Mutating a minibinder against a Bacteroidota FCP1 homology domain protein

The site on this FCP1 homology domain-containing protein from Bacteroidota posed a mixed chemical problem. Built mostly from loops, it placed aromatic rings and prolines beside acidic side chains and exposed backbone, so a binder had to cover greasy surface while accommodating the polar groups next to it.

Target sequence: MKILLDIDGVMIPARPWQSYQIGADGFGMFSELSINCLNEIINSSDKPEIVLTTSHKHSFTIKQWSNIFQNRKITKTKINKLNTNNLNTSRIDEIRSWYLKNQNENFIIIDDDKSLNALDTSFKNDHLILTKPTIGLNKTATEEAISKIKHLLAVNEY

Starting binder, 86 residues: NEEEEFSEEEEARLADENLRLMREALRKVLAEYRGVSSESEEGRARRNILINMIDFLAFMYMKVAGIYNRRAEDEILEEYRRALRQ

Modelled complex:
Amino acid sequence: MKILLDIDGVMIPARPWQSYQIGADGFGMFSELSINCLNEIINSSDKPEIVLTTSHKHSFTIKQWSNIFQNRKITKTKINKLNTNNLNTSRIDEIRSWYLKNQNENFIIIDDDKSLNALDTSFKNDHLILTKPTIGLNKTATEEAISKIKHLLAVNEY
Amino acid sequence: NEEEEFSEEEEARLADENLRLMREALRKVLAEYRGVSSESEEGRARRNILINMIDFLAFMYMKVAGIYNRRAEDEILEEYRRALRQ
């Protein structure tokens, strides 16, 4: 299962009542709720691989990203990232470009970008989990993600 | 839910305070970045970490400002852009 994961507004909520903590690695700390939720999604996935979609993805190598996730207690997954490094590319175009090259993959998308509502309805129903950016990844979003994972794995059993 | 629920008015007021704190944090990290020498390997490594911190804080600042229909301060964003060009 490929997990296209954003960070800002997903793992790090844009909370108006919270200051942001920065780790020794120079990256923002994840919320405890979002860490627990992501680990639950990972534990429900066969061969989980995070594919980072974050605007920060090019700031670190894959090895550095793996360390960043390990430092935040997220260890039972492969870490990868999108290869797109063009600041003018929209999130929806980044996802479409990735999908064209990965059409046979089982995947979900966890993102807070409301522009992704422009994706086709069937595609969204199968793959997209939108978070509220002020809350991030929570129990409701986690239940939705696990439900989509189970559906995708059942449909694609060959 | 592990979070307290706030009314829209309370969230907006807390967002204004959070934006102020993020501007202060971003200015502090920018000031440190300007003070770290690029002549040593240790200084270059520290500057790389500080750039990542600046980038993170700037993105979160712009994101909170956008959610609550607040104008991001042009002065702080221009300082951020200048830091990225160095």

The binder's N-terminal loop and first helix lay along the target's P16 and W17. Its second helix ran past the target's F60, I22 and Y20 toward the acidic pair D8 and D112. All structures were predictions, and every change in binding came from a computational model's assessment of those interfaces, with nothing measured. Each trial mutated the running best and was compared with it. Mutations always refer to the binder.

Trial 1 was N18L+N52H. In the binder's first helix, N18 had hydrogen bonded to the backbone of target R15 and Q18 and touched P16, while N52 in the second helix rested on target F60. The variant ranked far lower and had no reliable predicted pose. Leucine cannot make side-chain hydrogen bonds and histidine is bulkier than asparagine, so either mutation could have been responsible.

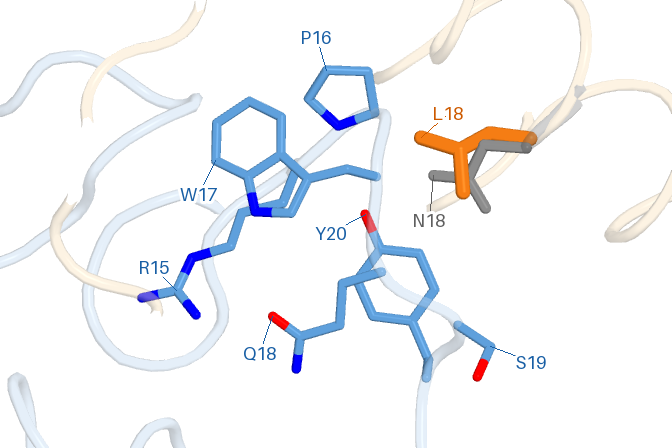
N18L, overlaid on the earlier pose near target R15, P16, W17 and Q18, with the old side chain gray, the new one orange and target residues blue. In every panel, a dashed line is a polar contact in that particular model; a bond that most other predictions lack is treated as absent in the text.

Trial 2, L14S, replaced a first-helix leucine that lay against target W17. The ranking was essentially unchanged, and the starting design remained the running best. Serine touched both P16 and W17 on the target, which suggested that leucine's bulk had added little.

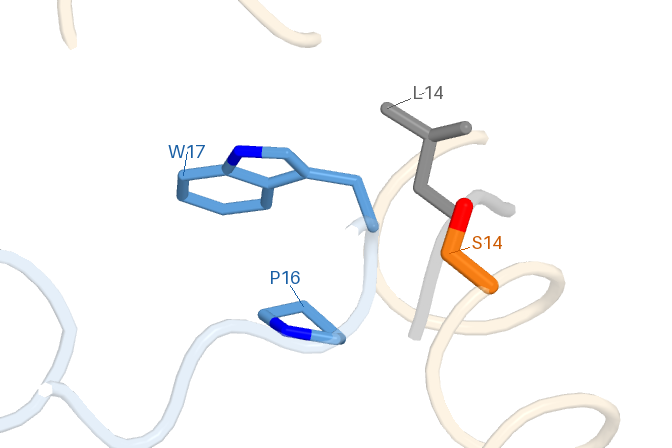
L14S beside target P16 and W17.

In trial 3, M60K changed a second-helix methionine that contacted target D8, A14 and Y20. There was no clear predicted gain or loss, and the mutation was not kept. Lysine still reached Y20 and hydrogen bonded to the target's P13 backbone, while binder N52 gained a bond to the backbone of target D25. Polar contacts may have offset the lost packing.

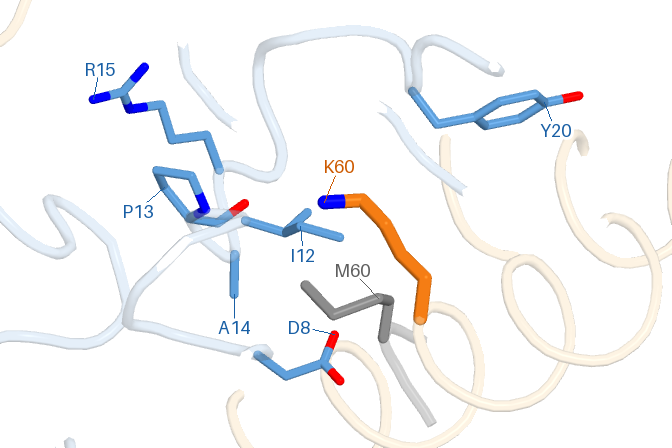
M60K among target D8, P13, A14 and Y20.

Trial 4 combined E3K+V64A. Binder E3, in the N-terminal loop, had touched target I135, and binder V64, in the second helix, had touched target A14. The pair gave a predicted loss. No dependable pose emerged, and the charge reversal could not be separated from the shrinking of a hydrophobic side chain.

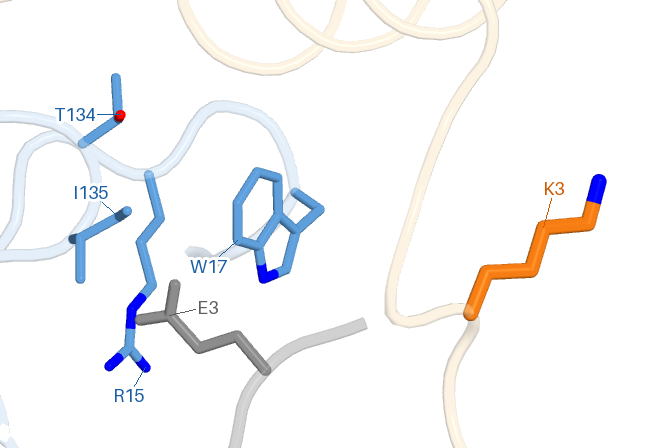
E3K, overlaid on the earlier pose near target R15, W17, T134 and I135.

Trial 5 tested L14F, again at the leucine resting on target W17. It ranked higher and became the running best. Phenylalanine covered both target P16 and W17, and binder N52 picked up contacts with target D25 and F27, including a backbone hydrogen bond to D25, although a few other second-helix contacts disappeared. Serine had reached the same two residues without a gain, so the benefit probably came from setting a broad, flat ring against proline and tryptophan.

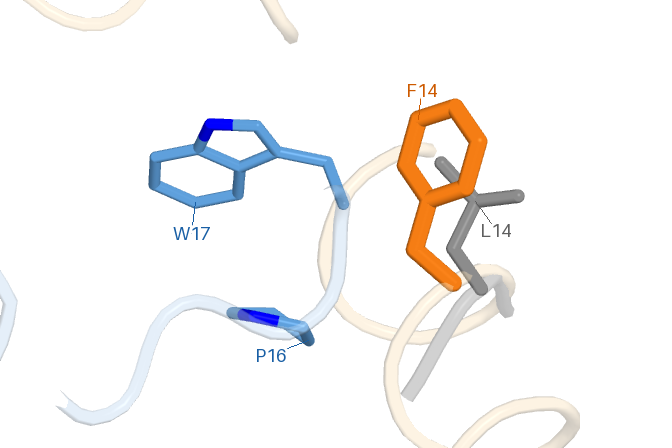
L14F beside target P16 and W17, with the old binder overlaid on the new pose.

Trial 6, F56Y, added a hydroxyl to a second-helix ring surrounded by target I12, Y20, I22, F27 and G28. The predicted loss was large, and the binder could not be placed with confidence. This largely nonpolar pocket probably lacked either room or a hydrogen-bond partner for the hydroxyl.

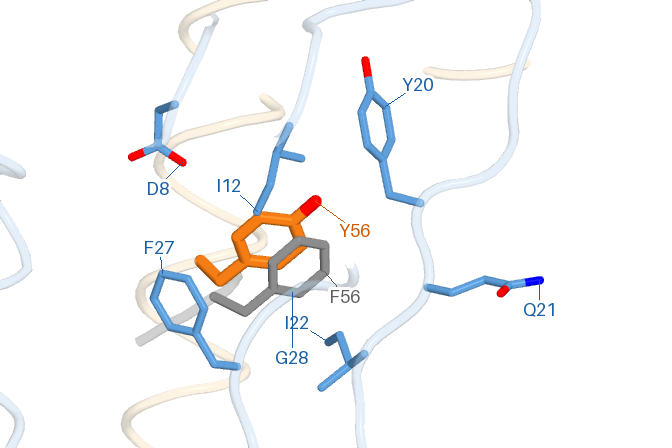
F56Y among target I12, Y20, I22, F27 and G28.

Trial 7 was F56V+M60W, changing that same ring and the methionine one turn along, which now contacted target I12, A14 and Y20. This variant ranked far lower, with no trustworthy pose. Valine may have left the pocket underfilled, and tryptophan may have crowded its edge, but their effects were not separated.

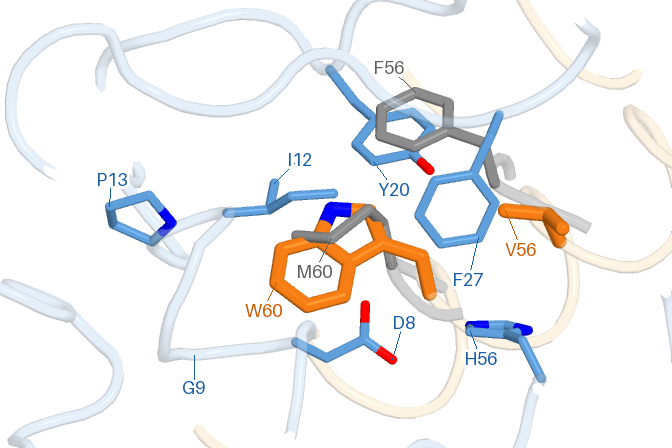
F56V+M60W near target D8, I12, Y20 and F27.

In trial 8, K63L replaced a second-helix lysine that lay against target D8 and formed a salt bridge with D112. The result was a predicted loss and an unresolved pose. Leucine offered no positive charge to the two aspartates, a likely reason for the drop.

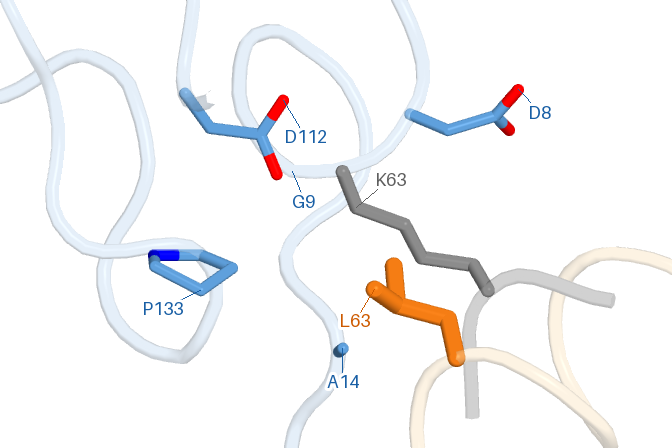
K63L near target D8, A14 and D112.

Trial 9, A15L, enlarged a first-helix alanine that only grazed target P16. It ranked lower. Leucine did pack against P16, and some contacts formed elsewhere, but binder F14 lost P16 and binder E11 lost target W17. The larger side chain seemed to compete with its neighbours for the same patch.

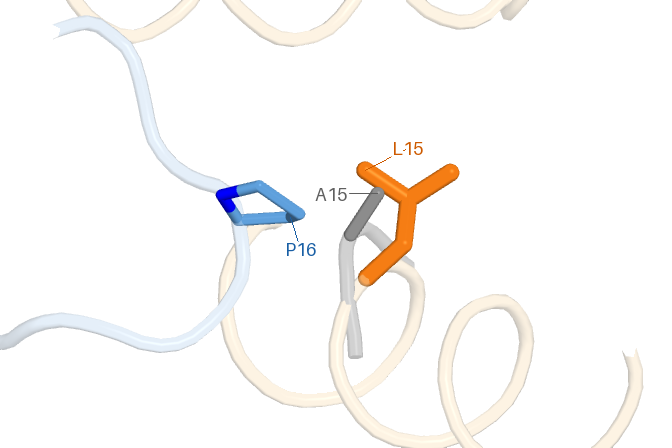
A15L beside target P16.

Trial 10 introduced I49A in the second helix, where isoleucine leaned on target D25. A predicted loss followed. Alanine made no lasting target contact, and binder N52 lost its hydrogen bond and packing with D25, along with its contact to target F27. Isoleucine may have helped hold this target loop against the helix.

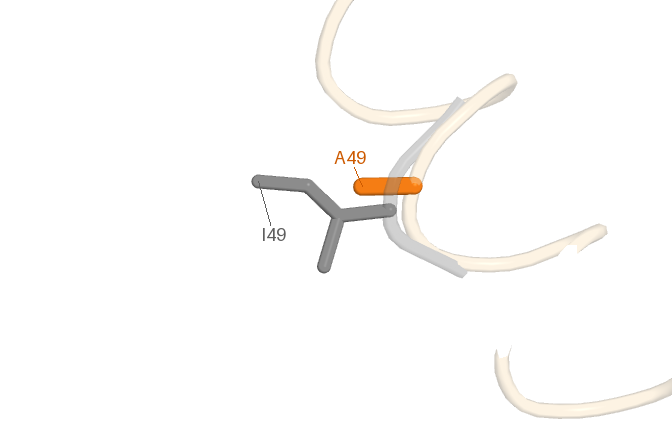
I49A, with the old binder overlaid on the new pose and no target residue near enough to draw.

Trial 11, F56L, put leucine in place of the ring enclosed by target I12, Y20, I22, F27 and G28. The design ranked lower, and its pose was uncertain. Hydrophobicity alone was apparently insufficient, perhaps because a smaller, branched side chain could not fill the space as the ring did.

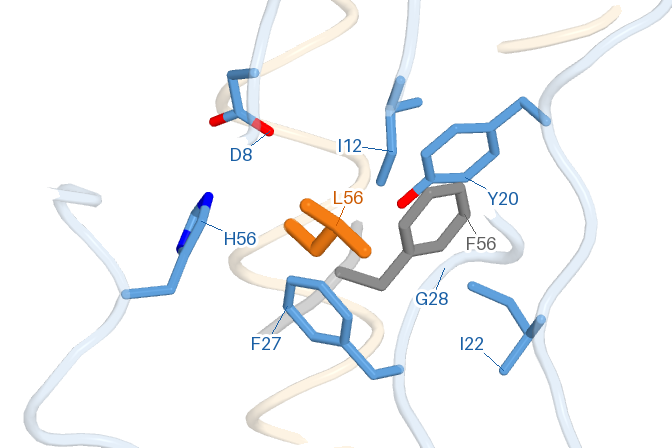
F56L among target I12, Y20, I22, F27 and G28.

Trial 12 made F6Q in the N-terminal loop, where phenylalanine lay on target W17. This brought a predicted loss. Glutamine found no stable contact, the binder shifted, and its E11 and F14 both came away from W17. Binder N52 also lost its bond to target D25. The loop's ring probably supported a whole cluster of contacts around the tryptophan.

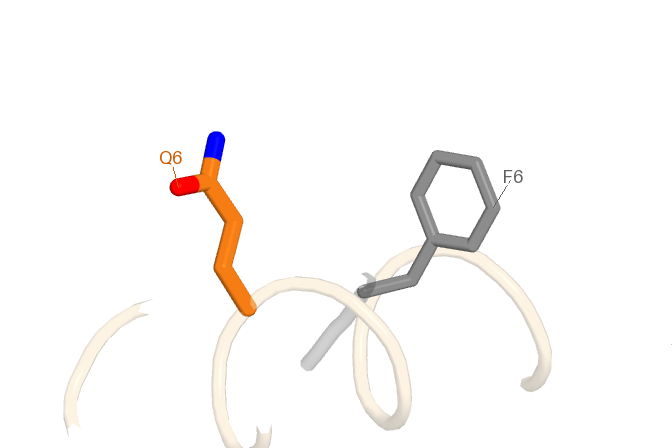
F6Q, with the old binder overlaid on the new pose and no target residue within drawing range.

In trial 13, A15G removed the methyl group that brushed target P16. The variant ranked lower. Glycine had no persistent target contact, and binder N52 lost its hold on target D25 and G26, despite new contacts from the N-terminal loop. Glycine may have loosened the helix. Taken with A15L, this suggested that the position suited a small, helix-favoring residue.

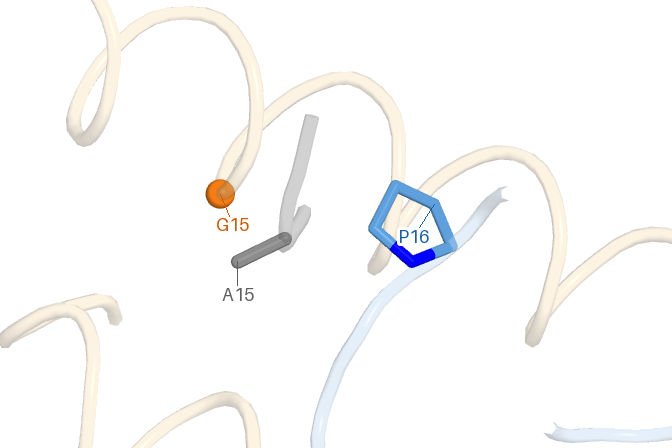
A15G beside target P16.

Trial 14, D55E, lengthened a second-helix acid that hydrogen bonded to target S59 and touched target F27, H56 and F60. The predicted gain was large, making this the running best. Glutamate kept the hydrogen bond and packed on S59 and F60, while binder A15 settled against target P16. Several contacts were lost, including a hydrogen bond from binder Y80 to target H56. The extra methylene may have allowed better geometry at S59, and glutamate generally suits helices better than aspartate, but the contacts alone did not explain the size of the gain.

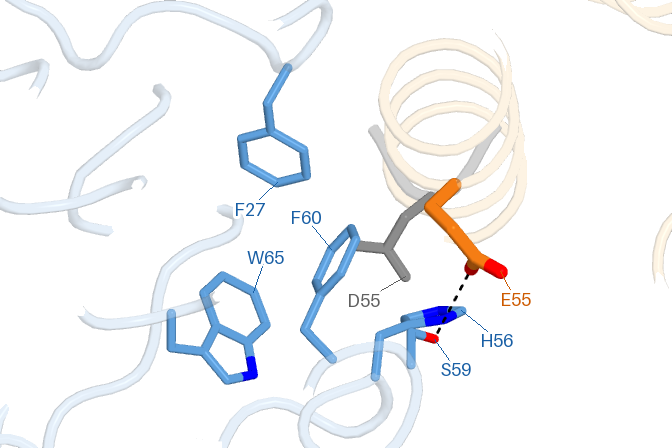
D55E near target F27, H56, S59 and F60.

Trial 15 tried K63I, at a lysine that now formed salt bridges with both target D8 and D112. It ranked far lower and yielded no convincing pose. As with leucine, a nonpolar side chain probably left the acidic pair without a countercharge.

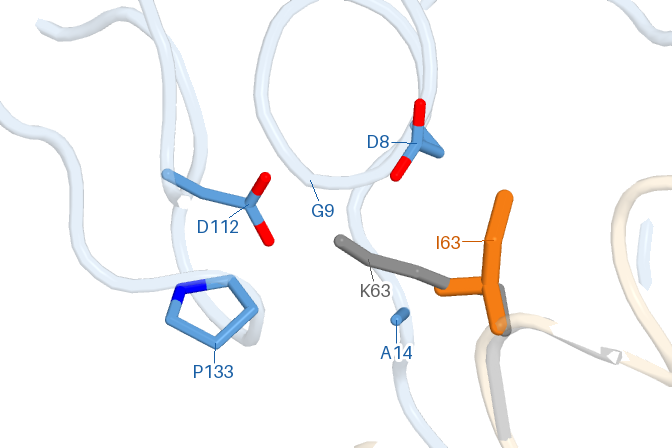
K63I near target D8, A14 and D112.

Trial 16 repeated F56L on the design carrying D55E, where the ring still contacted target I12, Y20, I22, F27 and G28. This time the predicted loss was large, and again no pose was reliable. The neighbouring glutamate evidently did not relieve the need for phenylalanine's shape.

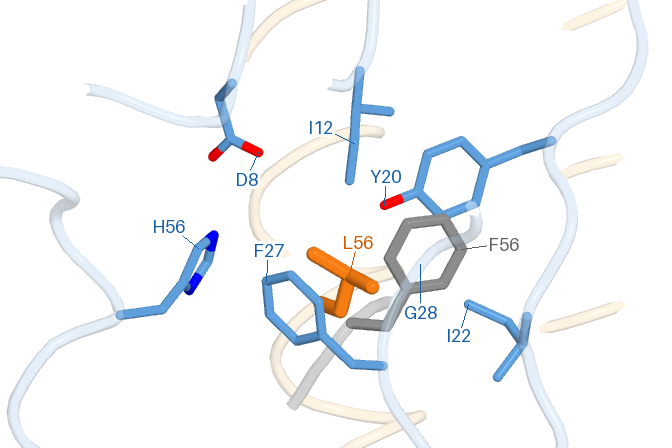
F56L near target I12, Y20, I22, F27 and G28.

Trial 17 paired E11V+K63R. Binder E11 had rested on target W17 from the first helix, and binder K63 had bridged target D8 and D112. Together they ranked lower. Valine only skimmed target P16, and arginine kept the D112 salt bridge but merely packed against D8. Binder N18 gained bonds to the target backbone, while binder I49 and N52 lost contacts with D25. The missing W17 contact, the missing D8 bridge or both could have accounted for the loss.

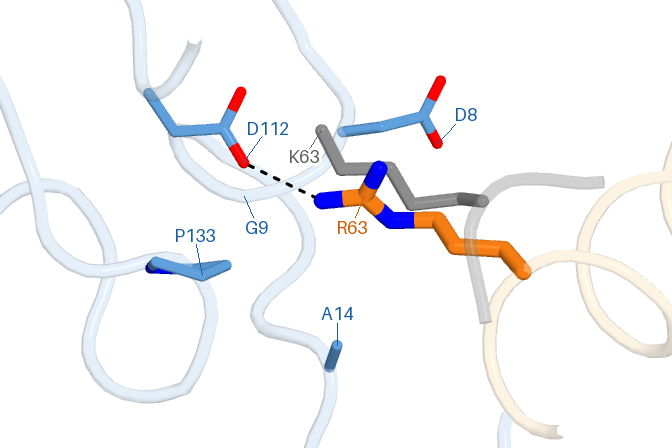
K63R near target D8, A14 and D112.

Trial 18 was M60Q+V64I, both in the second helix. The methionine had packed on target I12, A14 and Y20, whereas the valine had scarcely reached A14 and Y20. The pair produced a predicted gain and became the running best. Glutamine only brushed target D8, I12, P13 and A14, but isoleucine packed against A14 and P16. Binder L57 also gained target Y20, and binder F59 gained target S55. Fuller packing by isoleucine was a plausible explanation, although neither mutation was tested alone.

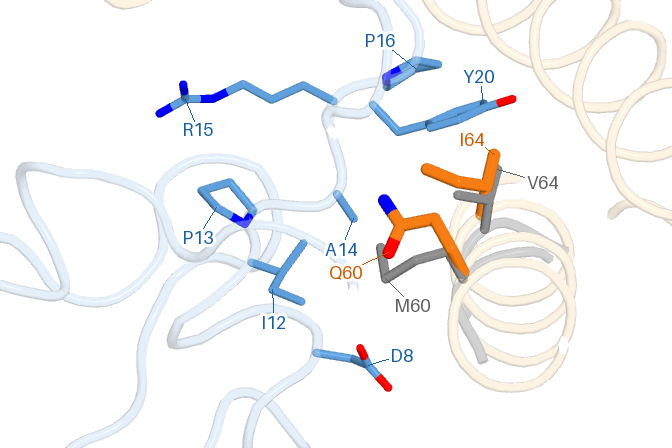
M60Q+V64I near target D8, I12, P13, A14, P16 and Y20.

The best design overall carried L14F+D55E+M60Q+V64I. It ranked far higher than the starting binder, and its interface was predicted with confidence.

Final binder: NEEEEFSEEEEARFADENLRLMREALRKVLAEYRGVSSESEEGRARRNILINMIEFLAFQYMKIAGIYNRRAEDEILEEYRRALRQ

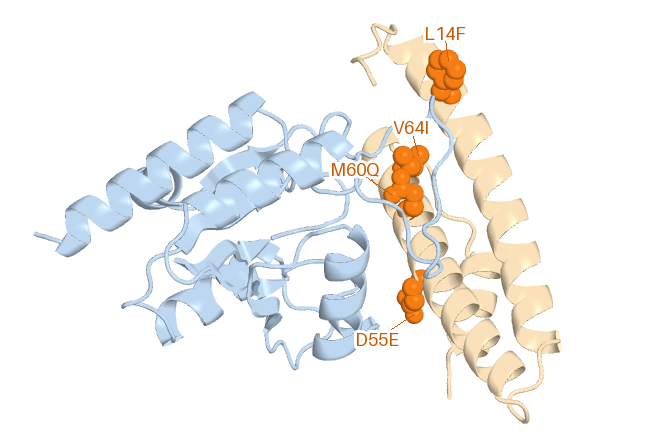
The final complex, with the target pale blue, the binder pale orange and side chains that differ from the start as orange spheres.

The predictions favored a binder that matched each part of this site with its own chemistry. The pocket formed by target I12, Y20, I22, F27 and G28 suited phenylalanine at binder position 56, over both tyrosine and leucine. The target's P16 and W17 suited aromatic cover from binder F6 and F14, with a small alanine at 15. Target D8 and D112 called for a positive charge at binder 63, where lysine did better than leucine or isoleucine and arginine was tried only in a losing pair. At target S59 and F60, glutamate at binder 55 was strongly preferred to aspartate.

Around those anchors, the models favored keeping binder I49 and N52 against the target's D25 loop. Binder position 60 tolerated a long polar side chain, and glutamine there with isoleucine at 64 was favored as a pair. The changes to avoid, on these predictions, were altering the ring at 56, removing the charge at 63, trading the ring at 6 for a polar residue, shortening 49, and either enlarging or removing the methyl group at 15.